The target is thymidylate kinase from Sulfurovum sp.

Target sequence: MYILFEGIDTCGKSTQMELLTQKHPGIITTHEPGGTAFGQQAREILLSDSLRSKRAELLLFLADRAEHYEEVVEPNHDKIVVSDRGFVSGIGYALANGDFDFDELVALNRFALKDHFPDRIILFMTDMETLKQRISEKELDGIELRGLEYLLRVQEHMKESILKLGIPHLFIDATDSIENIHQSILTYLKV

Starting minibinder sequence: SREERRRMRARIYRAYLRRLERLLAEVEAAAPGMSPEELERRTERARQSAFDLYWQFRSGLPDDD

The predicted pose of the binder on its target:
Amino acid sequence: MYILFEGIDTCGKSTQMELLTQKHPGIITTHEPGGTAFGQQAREILLSDSLRSKRAELLLFLADRAEHYEEVVEPNHDKIVVSDRGFVSGIGYALANGDFDFDELVALNRFALKDHFPDRIILFMTDMETLKQRISEKELDGIELRGLEYLLRVQEHMKESILKLGIPHLFIDATDSIENIHQSILTYLKV
Amino acid sequence: SREERRRMRARIYRAYLRRLERLLAEVEAAAPGMSPEELERRTERARQSAFDLYWQFRSGLPDDD
Repeated sequence: MYILFEGIDTCGKSTQMELLTQKHPGIITTHEPGGTAFGQQAREILLSDSLRSKRAELLLFLADRAEHYEEVVEPNHDKIVVSDRGFVSGIGYALANGDFDFDELVALNRFALKDHFPDRIILFMTDMETLKQRISEKELDGIELRGLEYLLRVQEHMKESILKLGIPHLFIDATDSIENIHQSILTYLKV
Repeated sequence: SREERRRMRARIYRAYLRRLERLLAEVEAAAPGMSPEELERRTERARQSAFDLYWQFRSGLPDDD
């Protein structure tokens, strides 16, 4: 079973993945981007800012996803695999940038995943107030208030994409308690 | 480790700044002949492109420490 934990930063995905694996040690956890040896090299290229083409960047992210699927997801088809981010993040950020069409992005991701989209998606949803509070507490990274609006647009694109594709999903209120979120995930996954 | 995450965050932030500086310089170089509205639109796209790079990688790091 191939499961995605999706959401923008500050949503507590890592905490919930840890609780899930403590409860069920047989669950395989992974992440994107950079979840393979090749994926780490792809991240190096992207972070060097050596690519000028947004198409080349998209294709490199897709190459990372394709390698990760074949190395990590596909060999474990008889187990539960939980990935911290995947194709929903890819589509969400690409749509927020505005250079790519939804149907095109879906076709490219379908190709990268060998027509095997995730069986379940858990999307952590946050709001502007919570995002502002978390950012302020960290004295963060030069991010302006307009960056927060951009992130919430990415979140809306993720949600809309999941609904359009009809993939089984759970939307989590990330402002809920850690224990309530954990129980919701256990109930939803029937684990 | 915690120190490895800090190094990667700093690296992601520097990549963000590098892209932002490059894209804003490109907008500035093309600014002669643009309307104020077009200049603002291109400036905003440059900022969004750099934020997209930052968050795609920053969100992949563990948020527990």

All structures and binding outcomes described here are computed predictions, not measurements.

## Mutant 1: R18F

Binder Arg18, in the first helix, hydrogen bonds to the backbone of target Leu47. With R18F, the design scores about level with the starting sequence, which remains the current lead. The phenylalanine gives up the hydrogen bond and rests against target Asp49, so a polar contact appears to be traded for a packing contact of similar value.

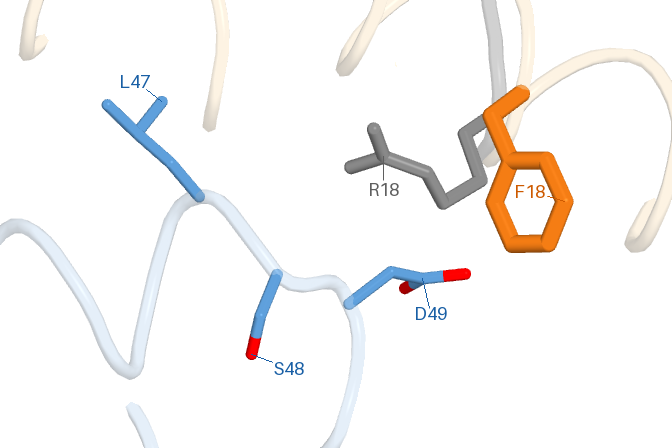
R18F near target Leu47, Ser48 and Asp49, with the old side chain in gray, the new one in orange and target residues in blue. Only one of the repeated predictions is pictured each time, with dashes for its possible hydrogen bonds; the text goes by what most predictions agree on, which may be fewer bonds.

## Mutant 2: R22Y/P62L

Binder Arg22, in the first helix, forms a salt bridge with target Asp49 while lying near the like-charged target Arg52. Binder Pro62, in the C-terminal loop, only grazes target Ser14. R22Y/P62L is predicted to destabilize the complex and is not kept. The model gives no reliable placement for the binder, so new contacts cannot be assigned, and this mutant alone cannot separate the two edits.

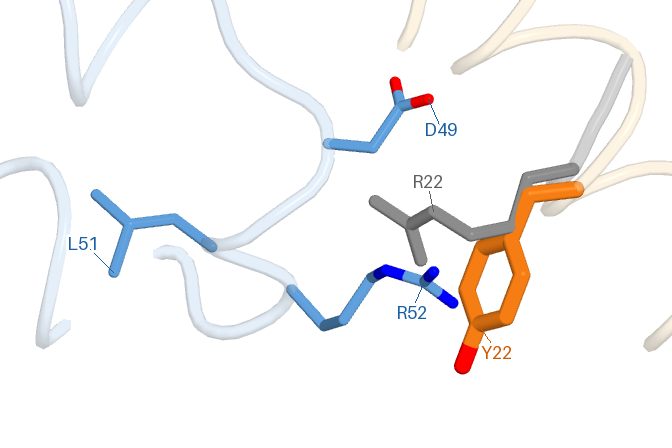
R22Y with target Asp49, Leu51 and Arg52.

## Mutant 3: R22Y

Here R22Y is made alone, again replacing a partner of target Asp49. The mutant scores below the current lead, and its binding mode is again uncertain. The tyrosine is therefore enough to lower the prediction without P62L. A plausible reading is that attraction to Asp49 outweighs any repulsion from target Arg52, and a neutral ring cannot supply it.

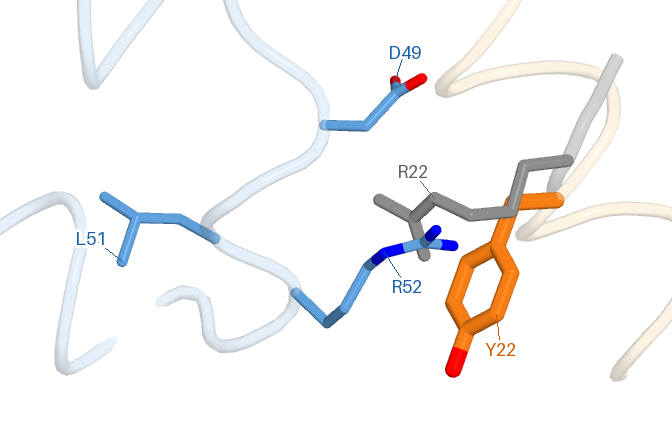
The single edit R22Y beside target Asp49, Leu51 and Arg52.

## Mutant 4: F57W/D63G

Binder Phe57, in the second helix, fills a largely nonpolar pocket formed by target Pro33, Arg43, Leu46, Leu47 and Phe61. Binder Asp63, in the terminal loop, hydrogen bonds with target Gly12 and Ser14 but sits near the like-charged target Asp9. F57W/D63G leaves predicted stability essentially unchanged and is not adopted.

The tryptophan retains only Leu46 and Leu47, suggesting that the larger ring fits the pocket less fully. The glycine keeps the backbone hydrogen bond to Ser14 and removes the charge near Asp9. The edits may offset each other, or neither may matter much.

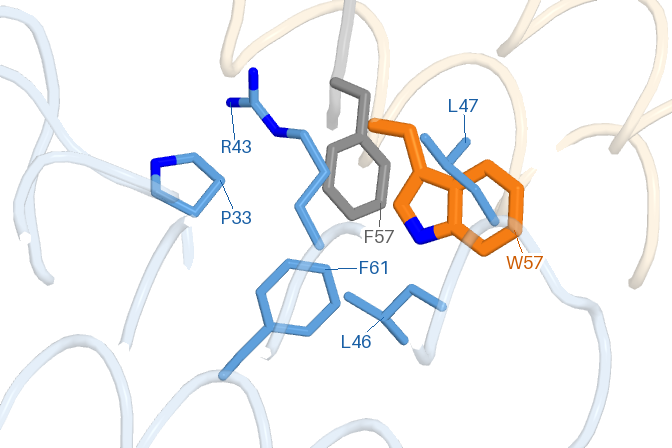
F57W among target Pro33, Arg43, Leu46, Leu47 and Phe61.

## Mutant 5: S49D/D52E

Both edits lie in the second helix. Binder Ser49 makes marginal contact with target Lys54, while binder Asp52 packs against target Tyr93 and Tyr150 and hydrogen bonds to the latter. S49D/D52E is predicted to stabilize the complex and becomes the current lead.

The new aspartate forms a salt bridge with Lys54. The longer glutamate lies against target Asn97 and Tyr150, without the earlier hydrogen bond, and binder Ser59 gains hydrogen bonds to target Arg85 and Tyr93. Pairing the lysine with an acid is an attractive explanation, although neither edit is tested alone.

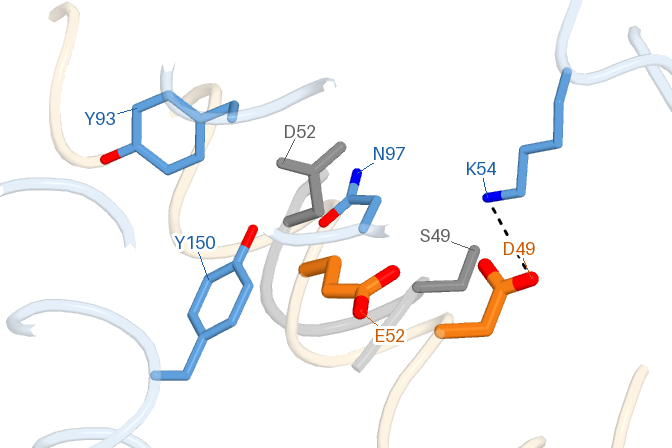
S49D and D52E with target Lys54, Tyr93, Asn97 and Tyr150.

## Mutant 6: W55L/F57M

Binder Trp55, in the second helix, contacts target Asp9, Ile143 and Leu151, and binder Phe57 contacts target Arg43, Leu46, Leu47 and Phe61. W55L/F57M scores above the current lead, and both edits are carried forward.

Leu55 keeps Asp9 and Leu151 and exchanges Ile143 for target Tyr93. Met57 preserves the phenylalanine's contacts and also reaches target Pro33. These slimmer, more flexible side chains may settle into the surface more easily than rigid rings do, but the gain belongs to the pair.

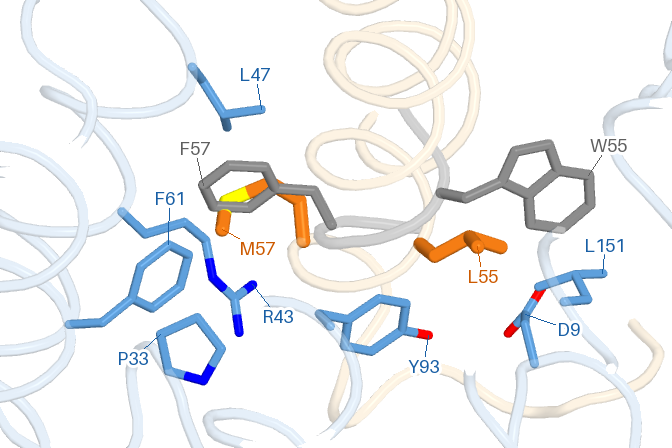
W55L and F57M with target Asp9, Pro33, Arg43, Leu47, Phe61, Tyr93 and Leu151.

## Mutant 7: R58I

Binder Arg58, at the end of the second helix, lies against target Asp9 and forms a salt bridge with it. R58I is predicted to destabilize the complex and is dropped. The isoleucine hardly reaches Asp9. The likely cost is the lost ion pair, which a short, branched hydrocarbon cannot replace.

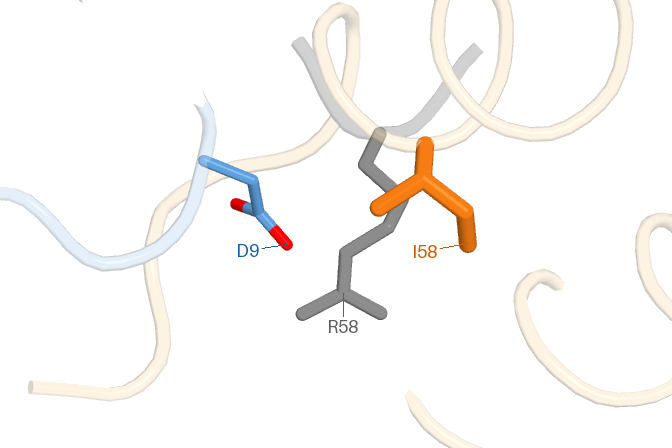
R58I next to target Asp9.

## Mutant 8: R11E

R11E reverses the charge of binder Arg11, a first-helix residue paired with target Glu44. The result scores below the current lead and is set aside. The glutamate does find a salt bridge of its own, with target Arg43, and it touches target Leu47. The contacts thus do not fully explain the decline, though they show that a new ion pair need not make up for an old one.

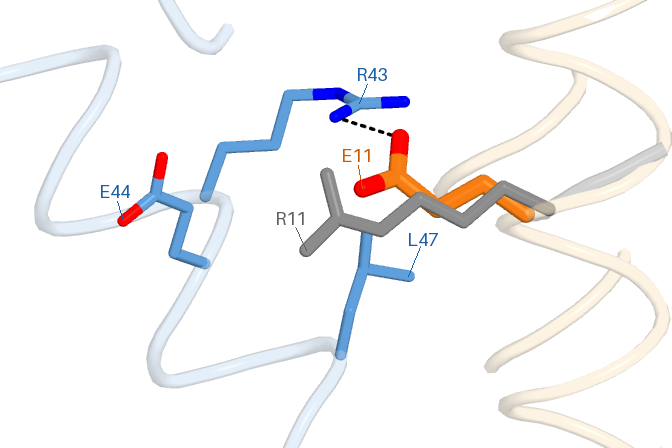
R11E with target Arg43, Glu44 and Leu47.

## Mutant 9: R19D/L55Y

Binder Arg19, in the first helix, forms salt bridges with target Asp49 and Glu57, close to target Lys54. Binder Leu55 packs against target Asp9, Tyr93 and Leu151. R19D/L55Y is predicted to destabilize the complex severely, and the current lead stands.

Asp19 loses the salt bridges and places a negative charge beside target Asp49, while binder Asp49 loses its salt bridge to Lys54. Tyr55 still packs, now against target Tyr93, Tyr150 and Leu151. The charge reversal is the more likely cause, although the tyrosine may contribute.

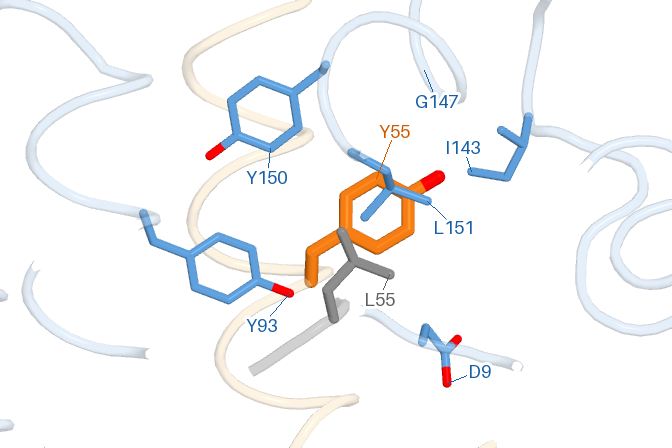
L55Y with target Asp9, Tyr93, Ile143, Gly147, Tyr150 and Leu151.

## Mutant 10: Q48G

Binder Gln48, in the second helix, rests on target Tyr150, and Q48G removes its side chain. This mutant scores above the current lead and replaces it.

The glycine only brushes target Gly147 and Tyr150. Elsewhere, binder Arg19 gains a hydrogen bond to target Tyr93 and binder Arg22 packs against target Asp49, although binder Glu44 loses a salt bridge with target Arg146. Glycine usually weakens a helix, so the benefit may come from making room for the binder to seat differently.

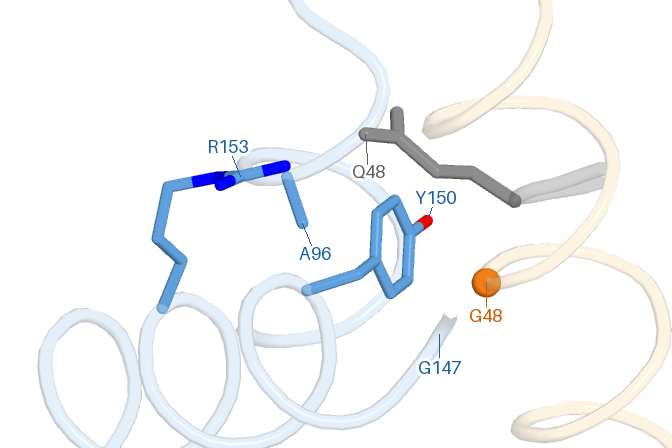
Q48G with target Ala96, Gly147, Tyr150 and Arg153.

## Mutant 11: R45K

Binder Arg45, in the second helix, packs against target Asn97 and hydrogen bonds to its backbone. R45K, which preserves the charge, is predicted to destabilize the complex and is not retained. The lysine leaves Asn97 for a salt bridge with target Asp99, and the recently gained contacts of binder Arg19 with target Tyr93 and binder Arg22 with target Asp49 disappear. Arginine's reach and flat, hydrogen-bonding head may matter here beyond its charge.

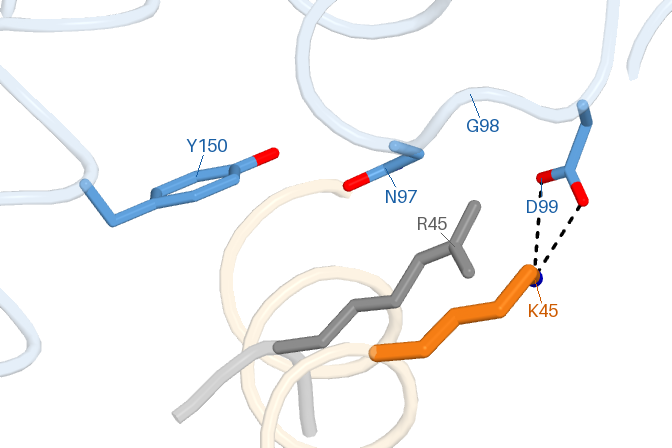
R45K with target Asn97, Gly98, Asp99 and Tyr150.

## Mutant 12: R19D

R19D is now made alone, at a point where binder Arg19 engages target Asp49, Glu57 and Tyr93. The mutant scores far below the current lead and is discarded. No dependable pose emerges, so its contacts are unknown. The edit is sufficient for a large predicted loss, probably because it puts an acid where the target's own acids need a positive partner.

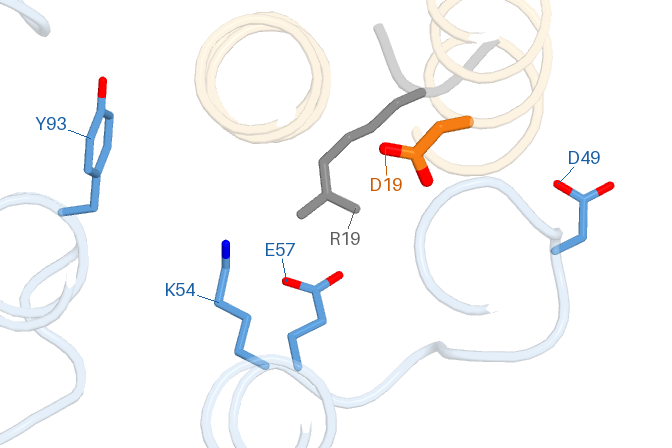
R19D with target Asp49, Lys54, Glu57 and Tyr93.

## Mutant 13: L53F

Binder Leu53, in the second helix, packs against target Phe61. L53F is predicted to stabilize the complex and is taken forward as the current lead. The ring contacts target Leu46 and Leu47 instead, while binder Leu20 and Arg47 gain contacts with target Gly142. The broader side chain probably covers the nonpolar patch beside binder Met57 more effectively.

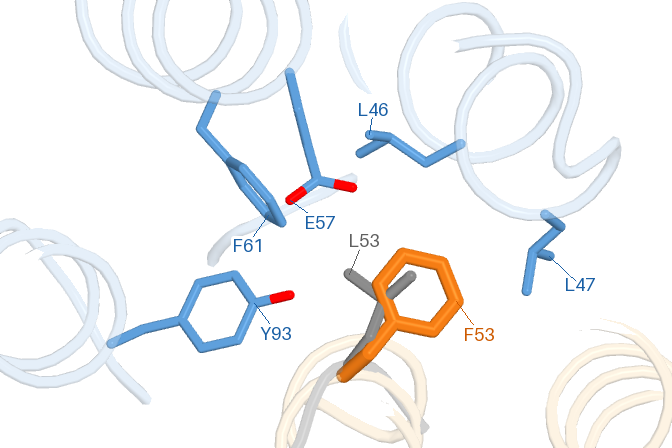
L53F with target Leu46, Leu47, Glu57, Phe61 and Tyr93.

## Mutant 14: R19Y/M57Y

Binder Arg19 pairs with target Asp49 and Glu57 and hydrogen bonds to target Tyr93, and binder Met57 occupies the pocket between target Pro33 and Phe61. With R19Y/M57Y, the complex is predicted to be strongly destabilized, and the edits are rejected.

The binder adopts a different pose, with Tyr19 on target Lys138 and Tyr57 on target Ile135 and Leu151. Losing the charge at position 19, introducing a polar ring at position 57, or both could have dislodged it.

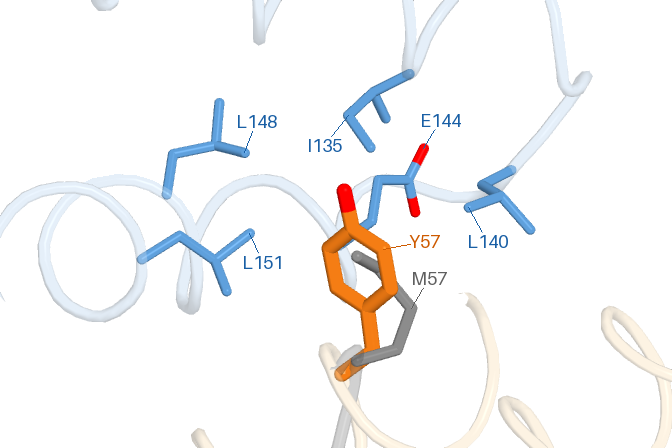
M57Y with target Ile135, Leu140, Glu144, Leu148 and Leu151, the old binder being superimposed on the new pose.

## Mutant 15: R14E/R45K

Binder Arg14, in the first helix, has no consistent contact with the target, and binder Arg45 now lies against target Tyr150. R14E/R45K scores well below the current lead, a large drop, and is not kept.

Neither new residue holds a stable contact. Binder Leu20 and Arg47 lose target Gly142, and Arg47 also loses a salt bridge with target Glu144. The direction agrees with the earlier R45K result, but that edit was tested on a different lead, so the share due to R14E is unresolved.

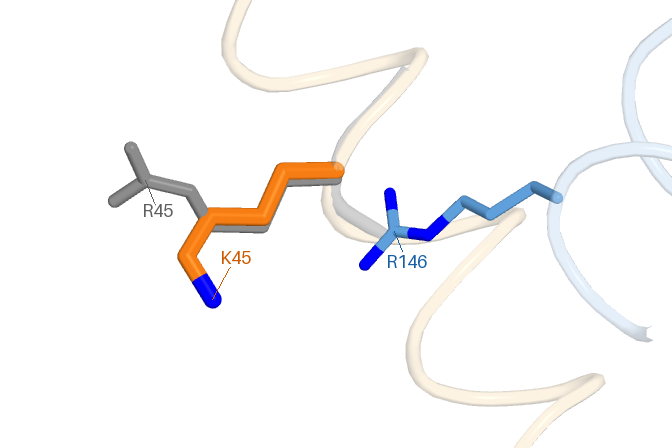
R45K with target Arg146, showing the old binder overlaid on the new pose.

## The resulting design

The best design overall is mutant 13, which carries Q48G/S49D/D52E/L53F/W55L/F57M, all in the second helix. It scores far above the starting design, and its interface is modeled with confidence.

Final sequence: SREERRRMRARIYRAYLRRLERLLAEVEAAAPGMSPEELERRTERARGDAFEFYLQMRSGLPDDD

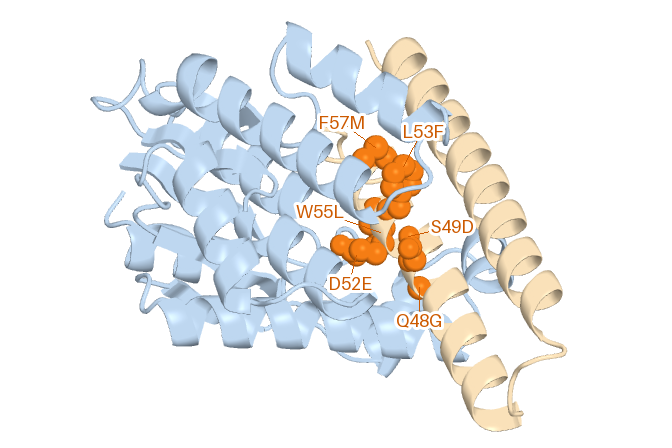
The final complex, with the target in pale blue, the binder in pale orange and side chains that differ from the start as orange spheres.

## What the target favors

The predictions favor positive side chains facing the target's acids: binder Arg19 at target Asp49 and Glu57, Arg22 at Asp49, Arg11 at Glu44, and Arg58 at Asp9 and Glu139. Position 19 appears especially sensitive, since every mutant that alters it falls far behind. Acids at binder positions 49 and 52, introduced together, pair with target Lys54 and Arg85 in the final model.

The favored packing puts binder Phe53 on target Leu46 and Leu47, a flexible methionine at 57 in the adjoining pocket, and leucine at 55 against target Leu151. Binder Phe51, never varied, covers target Ile135, Ile143 and Leu151. At binder position 48, facing target Tyr150, glycine is preferred to glutamine, while position 18 tolerates either arginine or phenylalanine.

The predictions argue against neutralizing or reversing the arginines that pair with target acids, and against treating lysine as equivalent to arginine at binder position 45. Larger rings at binder positions 55 and 57 show no advantage, although they are tested only alongside other edits.